Nanobody substitutions against an ADP-ribosyl-(dinitrogen reductase) hydrolase

The target is ADP-ribosyl-(dinitrogen reductase) hydrolase from Pseudomonadota, possibly a single domain of it: MKNLITSQSVLDHIWEKHQLRRVDVEECFLNHFESKYIEDDRTKNKTNPPTYWFISENHQSVRLKVACVFKDGHVYLKTAYPPNEVELSIYNNSK

The starting nanobody, numbered sequentially along the chain: QVQLQESGGGLVQPGGSLRLSCAASGTLSTSSPMGWYRQAPGKERELVASILPADALIYAESVEGRFTISRDNVKNTLYLQMNSLKPEDTAMYYCRDARARSWGQGTQVTVSS

In silico complex, binder last:
Amino acid sequence: MKNLITSQSVLDHIWEKHQLRRVDVEECFLNHFESKYIEDDRTKNKTNPPTYWFISENHQSVRLKVACVFKDGHVYLKTAYPPNEVELSIYNNSK
Amino acid sequence: QVQLQESGGGLVQPGGSLRLSCAASGTLSTSSPMGWYRQAPGKERELVASILPADALIYAESVEGRFTISRDNVKNTLYLQMNSLKPEDTAMYYCRDARARSWGQGTQVTVSS
């Protein structure tokens, strides 16, 4: 996925904390059939451009939250990790 | 609710081109994420291309550089321009909007000599 931009610092972080690699994130995008993206619009966490997140699975059926920014036709990875129950509830109840 | 209708498939020779269309019925948000998916016989459905917020584009590696996703917000129509078609692109192609409840019937693309 050429349009998925991952800095080395982001890749190092998700590996060190969660044992996730770029391919896990790519698989999450490929498996995201709902195409639902939630804007992180909390005042404390607001960014410009806005940060979006979604929940999907890798090819080993591991449930993952992916946070990213969309800019200039590209997707910039911010982080990825297994979601907690609150995040899952928010995602499932969002339209 | 949004209902989507795929069209534009057909039989084409390797190296050929097709343009798929996905017409939406009803009122659309022009910023809704949309995408094209495909399913070949005996395989699972896979993402081909998506338009995401801020017109960010995602392509499967197997189609990158050959396929172009686009959207006409005046016509409420999503397109997939497919160039340099290969036999492995043979599949039923589906469009999807984030609000869709189910898959449509799709449009068949067959690439054969």

All structures and binding outcomes here are computed, not measured.

What does A54H/A56Q do to the binder's CDR2? The mutant underperforms badly in silico. In the starting design, A54 rests against target F70 and A56 against target G73, whereas the mutant cannot be placed on the target with confidence. Larger polar side chains may crowd this close approach, though either substitution could be responsible.

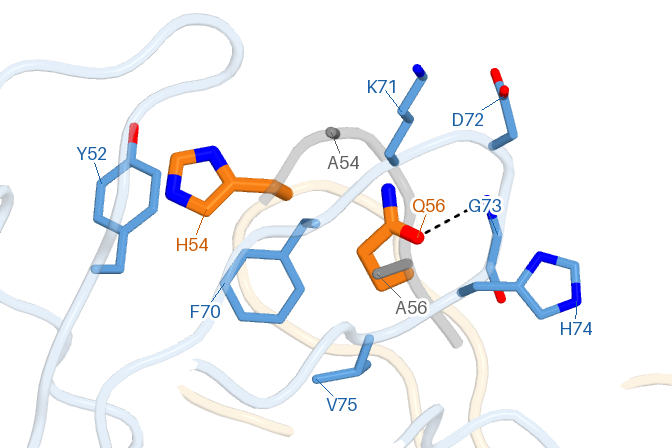
A54H/A56Q near target F70 and G73, with old side chains in gray, new ones in orange and target residues in blue. These views use one predicted model apiece and draw its polar contacts as dashes; a bond that most other predictions lack is treated as absent in the text.

What happens with P33N in CDR1? Predicted affinity is lower. The binder's proline lies against target Y37. Asparagine keeps that contact, touches target S35 and hydrogen bonds to its backbone. The extra bond evidently does not make up for the change, perhaps because proline's rigid, nonpolar ring suits the neighboring tyrosine better.

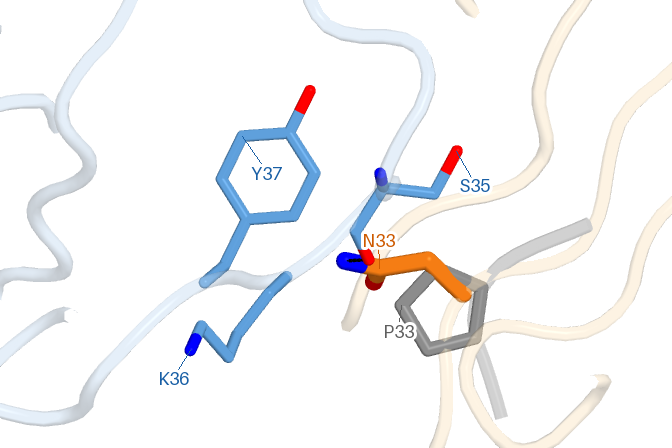
P33N with target S35, K36 and Y37.

How does P33L/P53E compare with the parent, still the starting design? The predicted effect is negative. Binder L33 meets target Y37 as proline did, and E53 keeps the contact with target F70 while adding target Y52. The contacts do not explain the loss. Removing two prolines may loosen the loops, or a charge may sit poorly among aromatic rings.

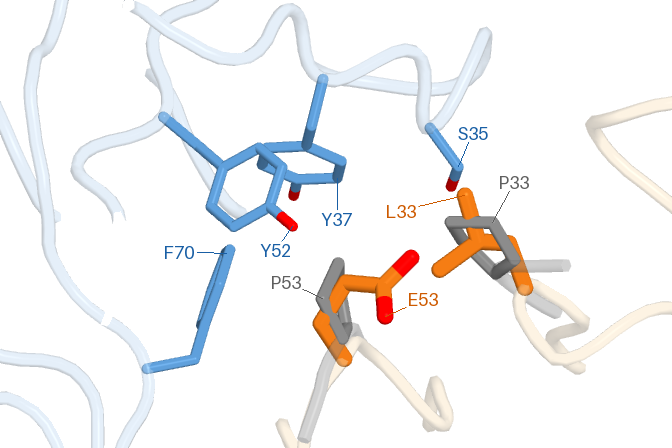
P33L/P53E with target S35, Y37, Y52 and F70.

And L52D/A56Q? This pair is predicted to be very harmful, and no reliable binding pose emerges. In the parent, L52 lies against both target Y37 and F70, a nonpolar setting in which aspartate would probably be costly to bury. A56Q, beside target G73, was also in the first mutant, but it has not been tested alone.

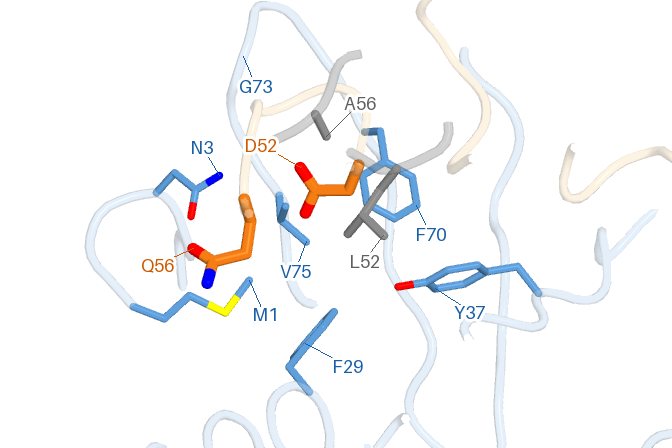
L52D/A56Q with nearby target residues, including F29, Y37, F70 and G73.

What comes of L57F in CDR2? It outperforms the parent in silico. Both residues make the same backbone hydrogen bond to target N3, and the differences lie elsewhere. Binder L47 gains a backbone hydrogen bond with target L30, and binder A98 shifts from target S35 to K36. The ring may therefore act indirectly, by changing how the nanobody sits. L57F is carried forward into the new parent.

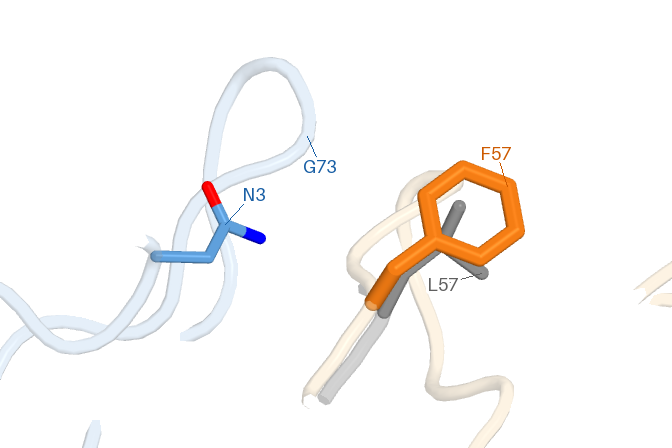
L57F with target N3 and G73.

What is the effect of L52Q? Predicted affinity is much lower. Glutamine still touches target Y37 and F70, and even hydrogen bonds to the tyrosine. Some new contacts form elsewhere, but the hydrogen bonds from binder Y37 to target H32 and from binder L47 to target L30 disappear, and binder I58 leaves target V75. Together with the aspartate mutant, this suggests that the aromatic patch prefers a hydrophobic partner at position 52.

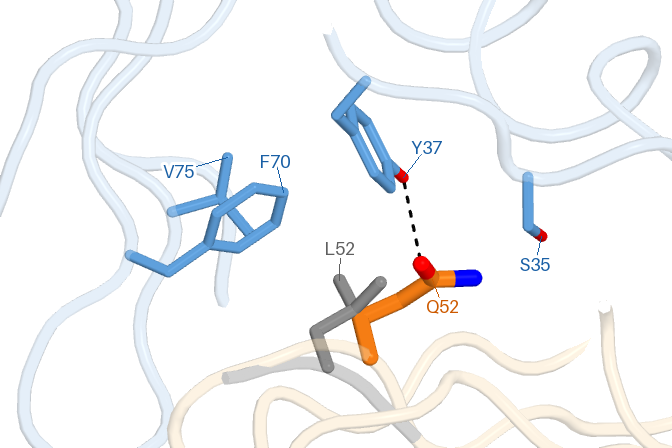
L52Q with target S35, Y37, F70 and V75.

How does A54L fare? It is predicted to be harmless, with no clear gain either. Leucine keeps alanine's contact with target F70 but loses its backbone hydrogen bond with target G73. Binder P33 and Y37 gain contacts with target S35, and binder P53 with target Y37, while others with target L30, H74 and V75 fall away. There seems to be room for a larger nonpolar residue, with gains and losses roughly cancelling. The parent stays as it is.

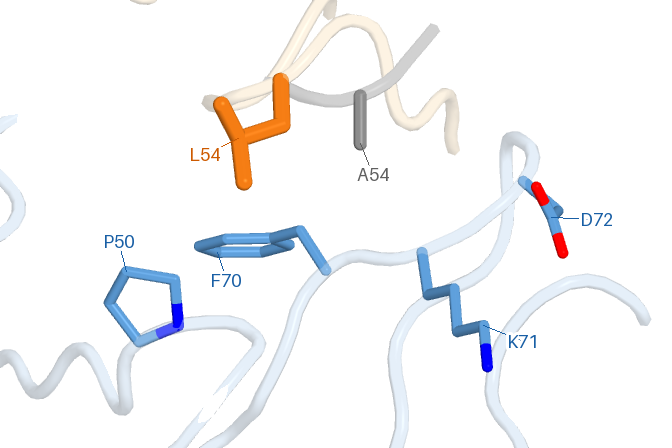
A54L with target P50, F70, K71 and D72.

What about F57A/Y59E/D97G? The predicted effect is strongly negative. Binder A57 retains the backbone bond to target N3, E59 only grazes target M1 as tyrosine did, and G97 gives up aspartate's faint contact with target E34 and S35. Farther off, the hydrogen bonds to target H32 and L30 are lost, as is the contact with target K36. The replaced residues may support the loops' shapes, but their roles cannot be separated here.

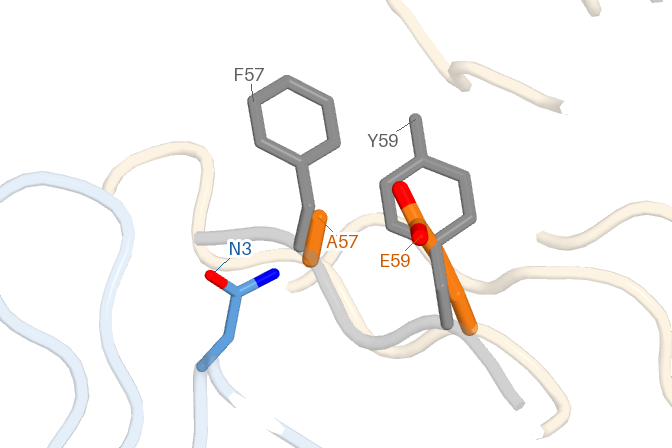
F57A and Y59E from this mutant, with target N3.

Where does F57I/R99S land? It underperforms in silico. Isoleucine preserves the backbone bond to target N3, and neither arginine nor serine at binder position 99 touches the target consistently. The hydrogen bonds to target H32 and L30 again disappear, while binder I58 trades target V75 for F29. A shift in seating seems likelier than a local defect, and either substitution might cause it.

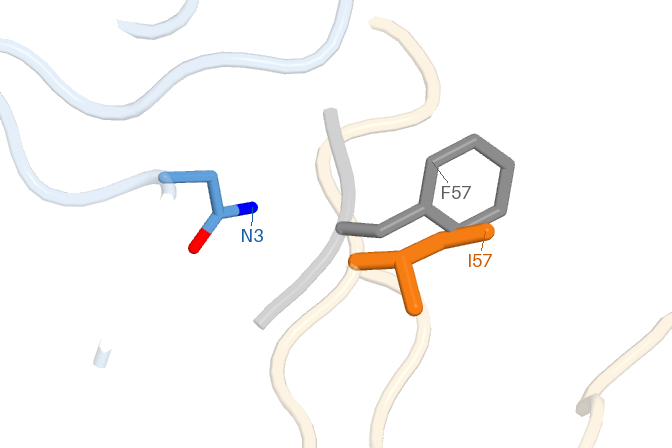
F57I from this mutant, with target N3.

What does P33A/A98G do across CDR1 and CDR3? Predicted affinity drops. In this parent, P33 makes a backbone hydrogen bond to target S35 and lies against target Y37. Alanine touches both but lacks the bond. Binder A98 rested on target K36, whereas glycine only brushes E34, S35 and K36. Both substitutions remove side-chain surface and may add flexibility.

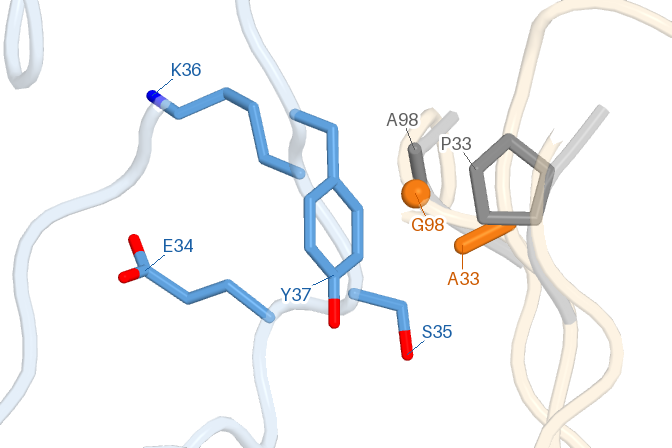
P33A/A98G with target E34, S35, K36 and Y37.

And P33A by itself? It is predicted to be harmful, so A98G is not needed to produce a loss. Alanine again touches target S35 and Y37 without the backbone bond to S35. Binder Y37 gains a hydrogen bond to that serine, but binder L47 and A54 lose theirs with target L30 and G73. In this parent, proline may help hold the loop in register.

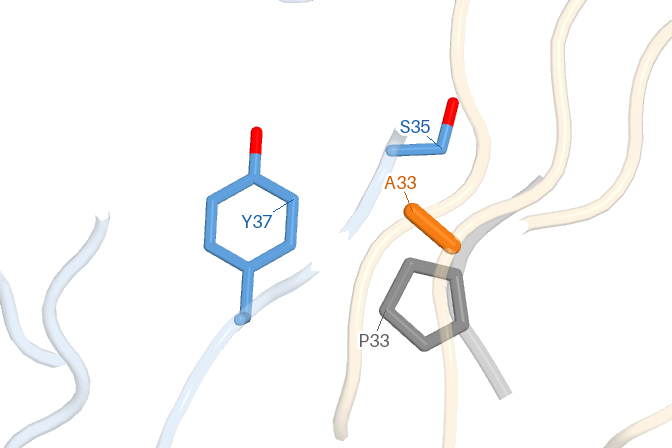
P33A with target S35 and Y37.

What follows from P33K/D55R? The mutant falls far below the parent in silico and has no dependable pose. Lysine replaces the compact proline beside target S35 and Y37, and arginine replaces an aspartate that only skimmed target G73. Long, positive side chains may be hard to accommodate near this lysine-bearing surface, though neither is tested separately.

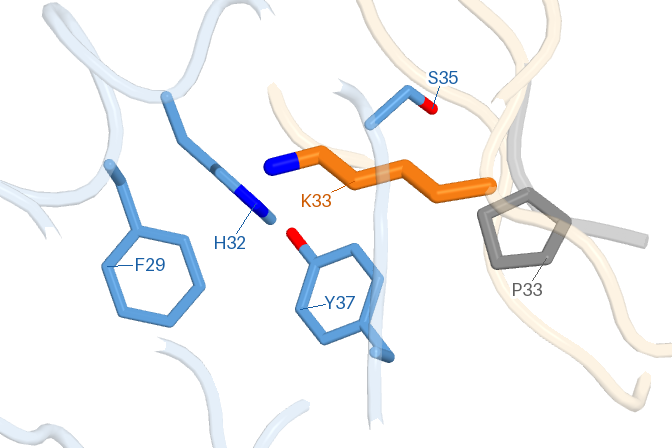
P33K, with the mutant overlaid on the parent's pose, beside target F29, H32, S35 and Y37.

How does S31D/F57I/A98G turn out? Its predicted effect is negative. Binder position 31 has no stable target contact before or after, I57 keeps the backbone bond to target N3, and G98 exchanges the contact with target K36 for a light touch on E34 and S35. Binder L47 loses its bond with target L30, and binder I58 moves from target V75 to F29. These changes do not single out one substitution.

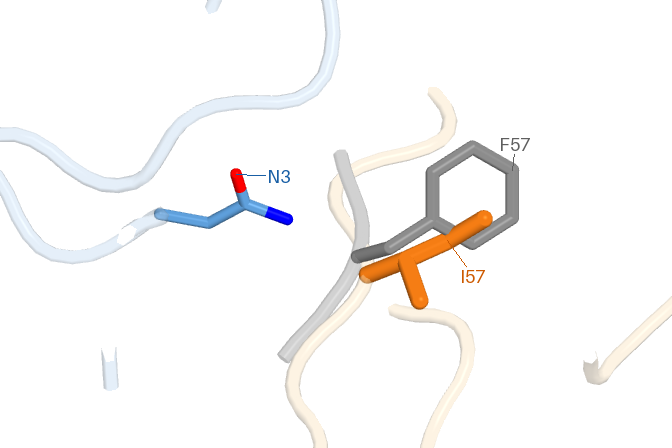
F57I from this mutant, with target N3.

What happens with P33I? Predicted affinity is far lower. Isoleucine contacts target S35 and Y37 but lacks proline's backbone bond to S35, and binder L47 loses its bond with target L30. Alanine shows similar changes at a smaller cost, so the contacts alone do not explain the size of the drop. A bulky side chain branching close to the backbone may fit poorly here.

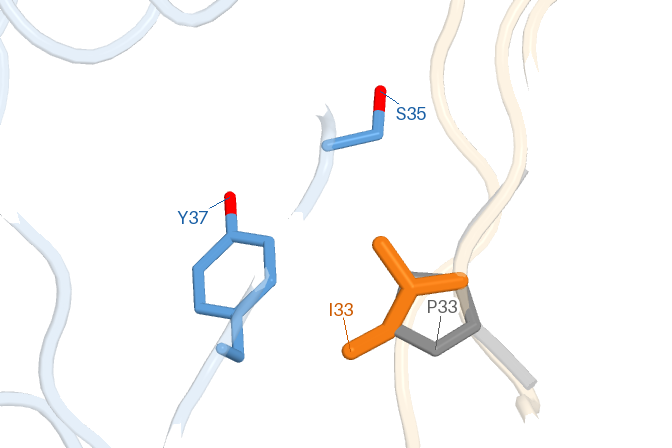
P33I with target S35 and Y37.

What does A54L/F57I/A98G yield? It outperforms the parent in silico. Binder L54 stays on target F70 and loses the backbone bond with target G73, but I57 now bonds to G73 as well as to target N3. G98 only brushes target E34 and S35. Binder L52 gains target F29, P53 gains target Y37 and P33 gains target S35, although the bonds to target H32 and L30 go. A54L alone was neutral and the other two underperformed alongside S31D, so the benefit may depend on the combination reseating CDR2. All three are carried forward.

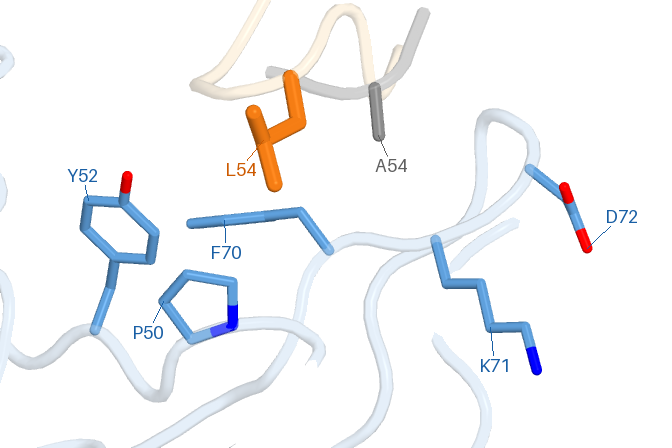
A54L from this mutant, with target P50, Y52, F70, K71 and D72.

And P33A/M34V on this parent? The pair is predicted to be helpful. Proline here touches target S35 and Y37; alanine keeps both contacts and adds a backbone hydrogen bond with S35. Binder S32 gains a bond to the backbone of target Y37, and binder Y37 recovers its bond to the backbone of target H32. Neither methionine nor valine at binder position 34 touches the target steadily. Since P33A was harmful earlier, V34 or the inherited substitutions may position the loop to use alanine's backbone NH, which proline lacks. Both substitutions are kept.

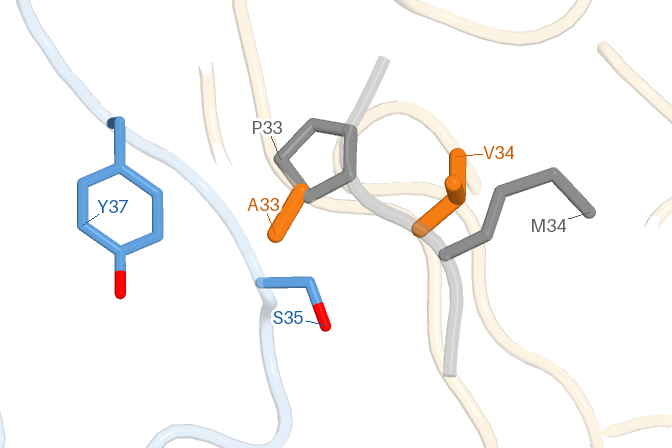
P33A/M34V with target S35 and Y37.

The best design overall carries P33A/M34V/A54L/L57I/A98G, far outperforms the start in silico and has a confidently modelled interface: QVQLQESGGGLVQPGGSLRLSCAASGTLSTSSAVGWYRQAPGKERELVASILPLDAIIYAESVEGRFTISRDNVKNTLYLQMNSLKPEDTAMYYCRDGRARSWGQGTQVTVSS

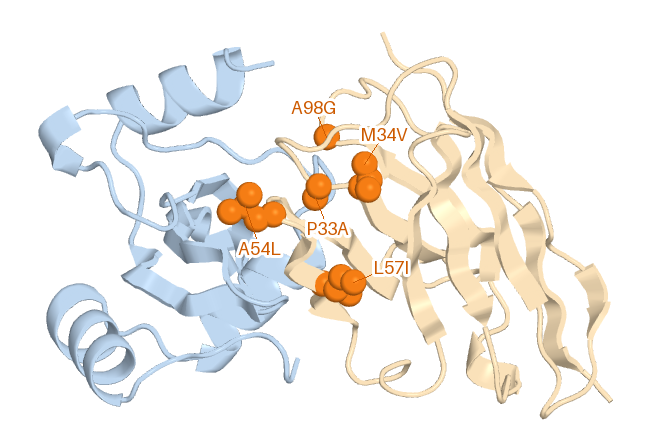
The final complex, with the target in pale blue, the binder in pale orange and side chains that differ from the start as orange spheres.

What does this target want from a binder? The predictions favor nonpolar CDR2 side chains against the target's Y37, Y52 and F70: leucine at 52, proline at 53, leucine or alanine at 54, and a small alanine at 56 next to target G73. Binder I57 supplies backbone bonds to target N3 and G73, and I58 covers target M1 and F29. Position 33 does best with a compact residue, either proline or, in the final setting with V34, alanine, which joins S32 in bonding to the target backbone at S35 and Y37.

Other contacts come from residues that were never varied. Binder Y37, R45 and W103 surround target F33, R96 bonds to its backbone, L47 meets target L30 and E64 meets target K2.

The predictions disfavor polar residues at binder position 52 and larger replacements at 33, and both mutants with glutamine at 56 lose a reliable pose. An added hydrogen bond does not guarantee higher predicted affinity, and a substitution that underperforms in one background can belong to a favorable combination in another.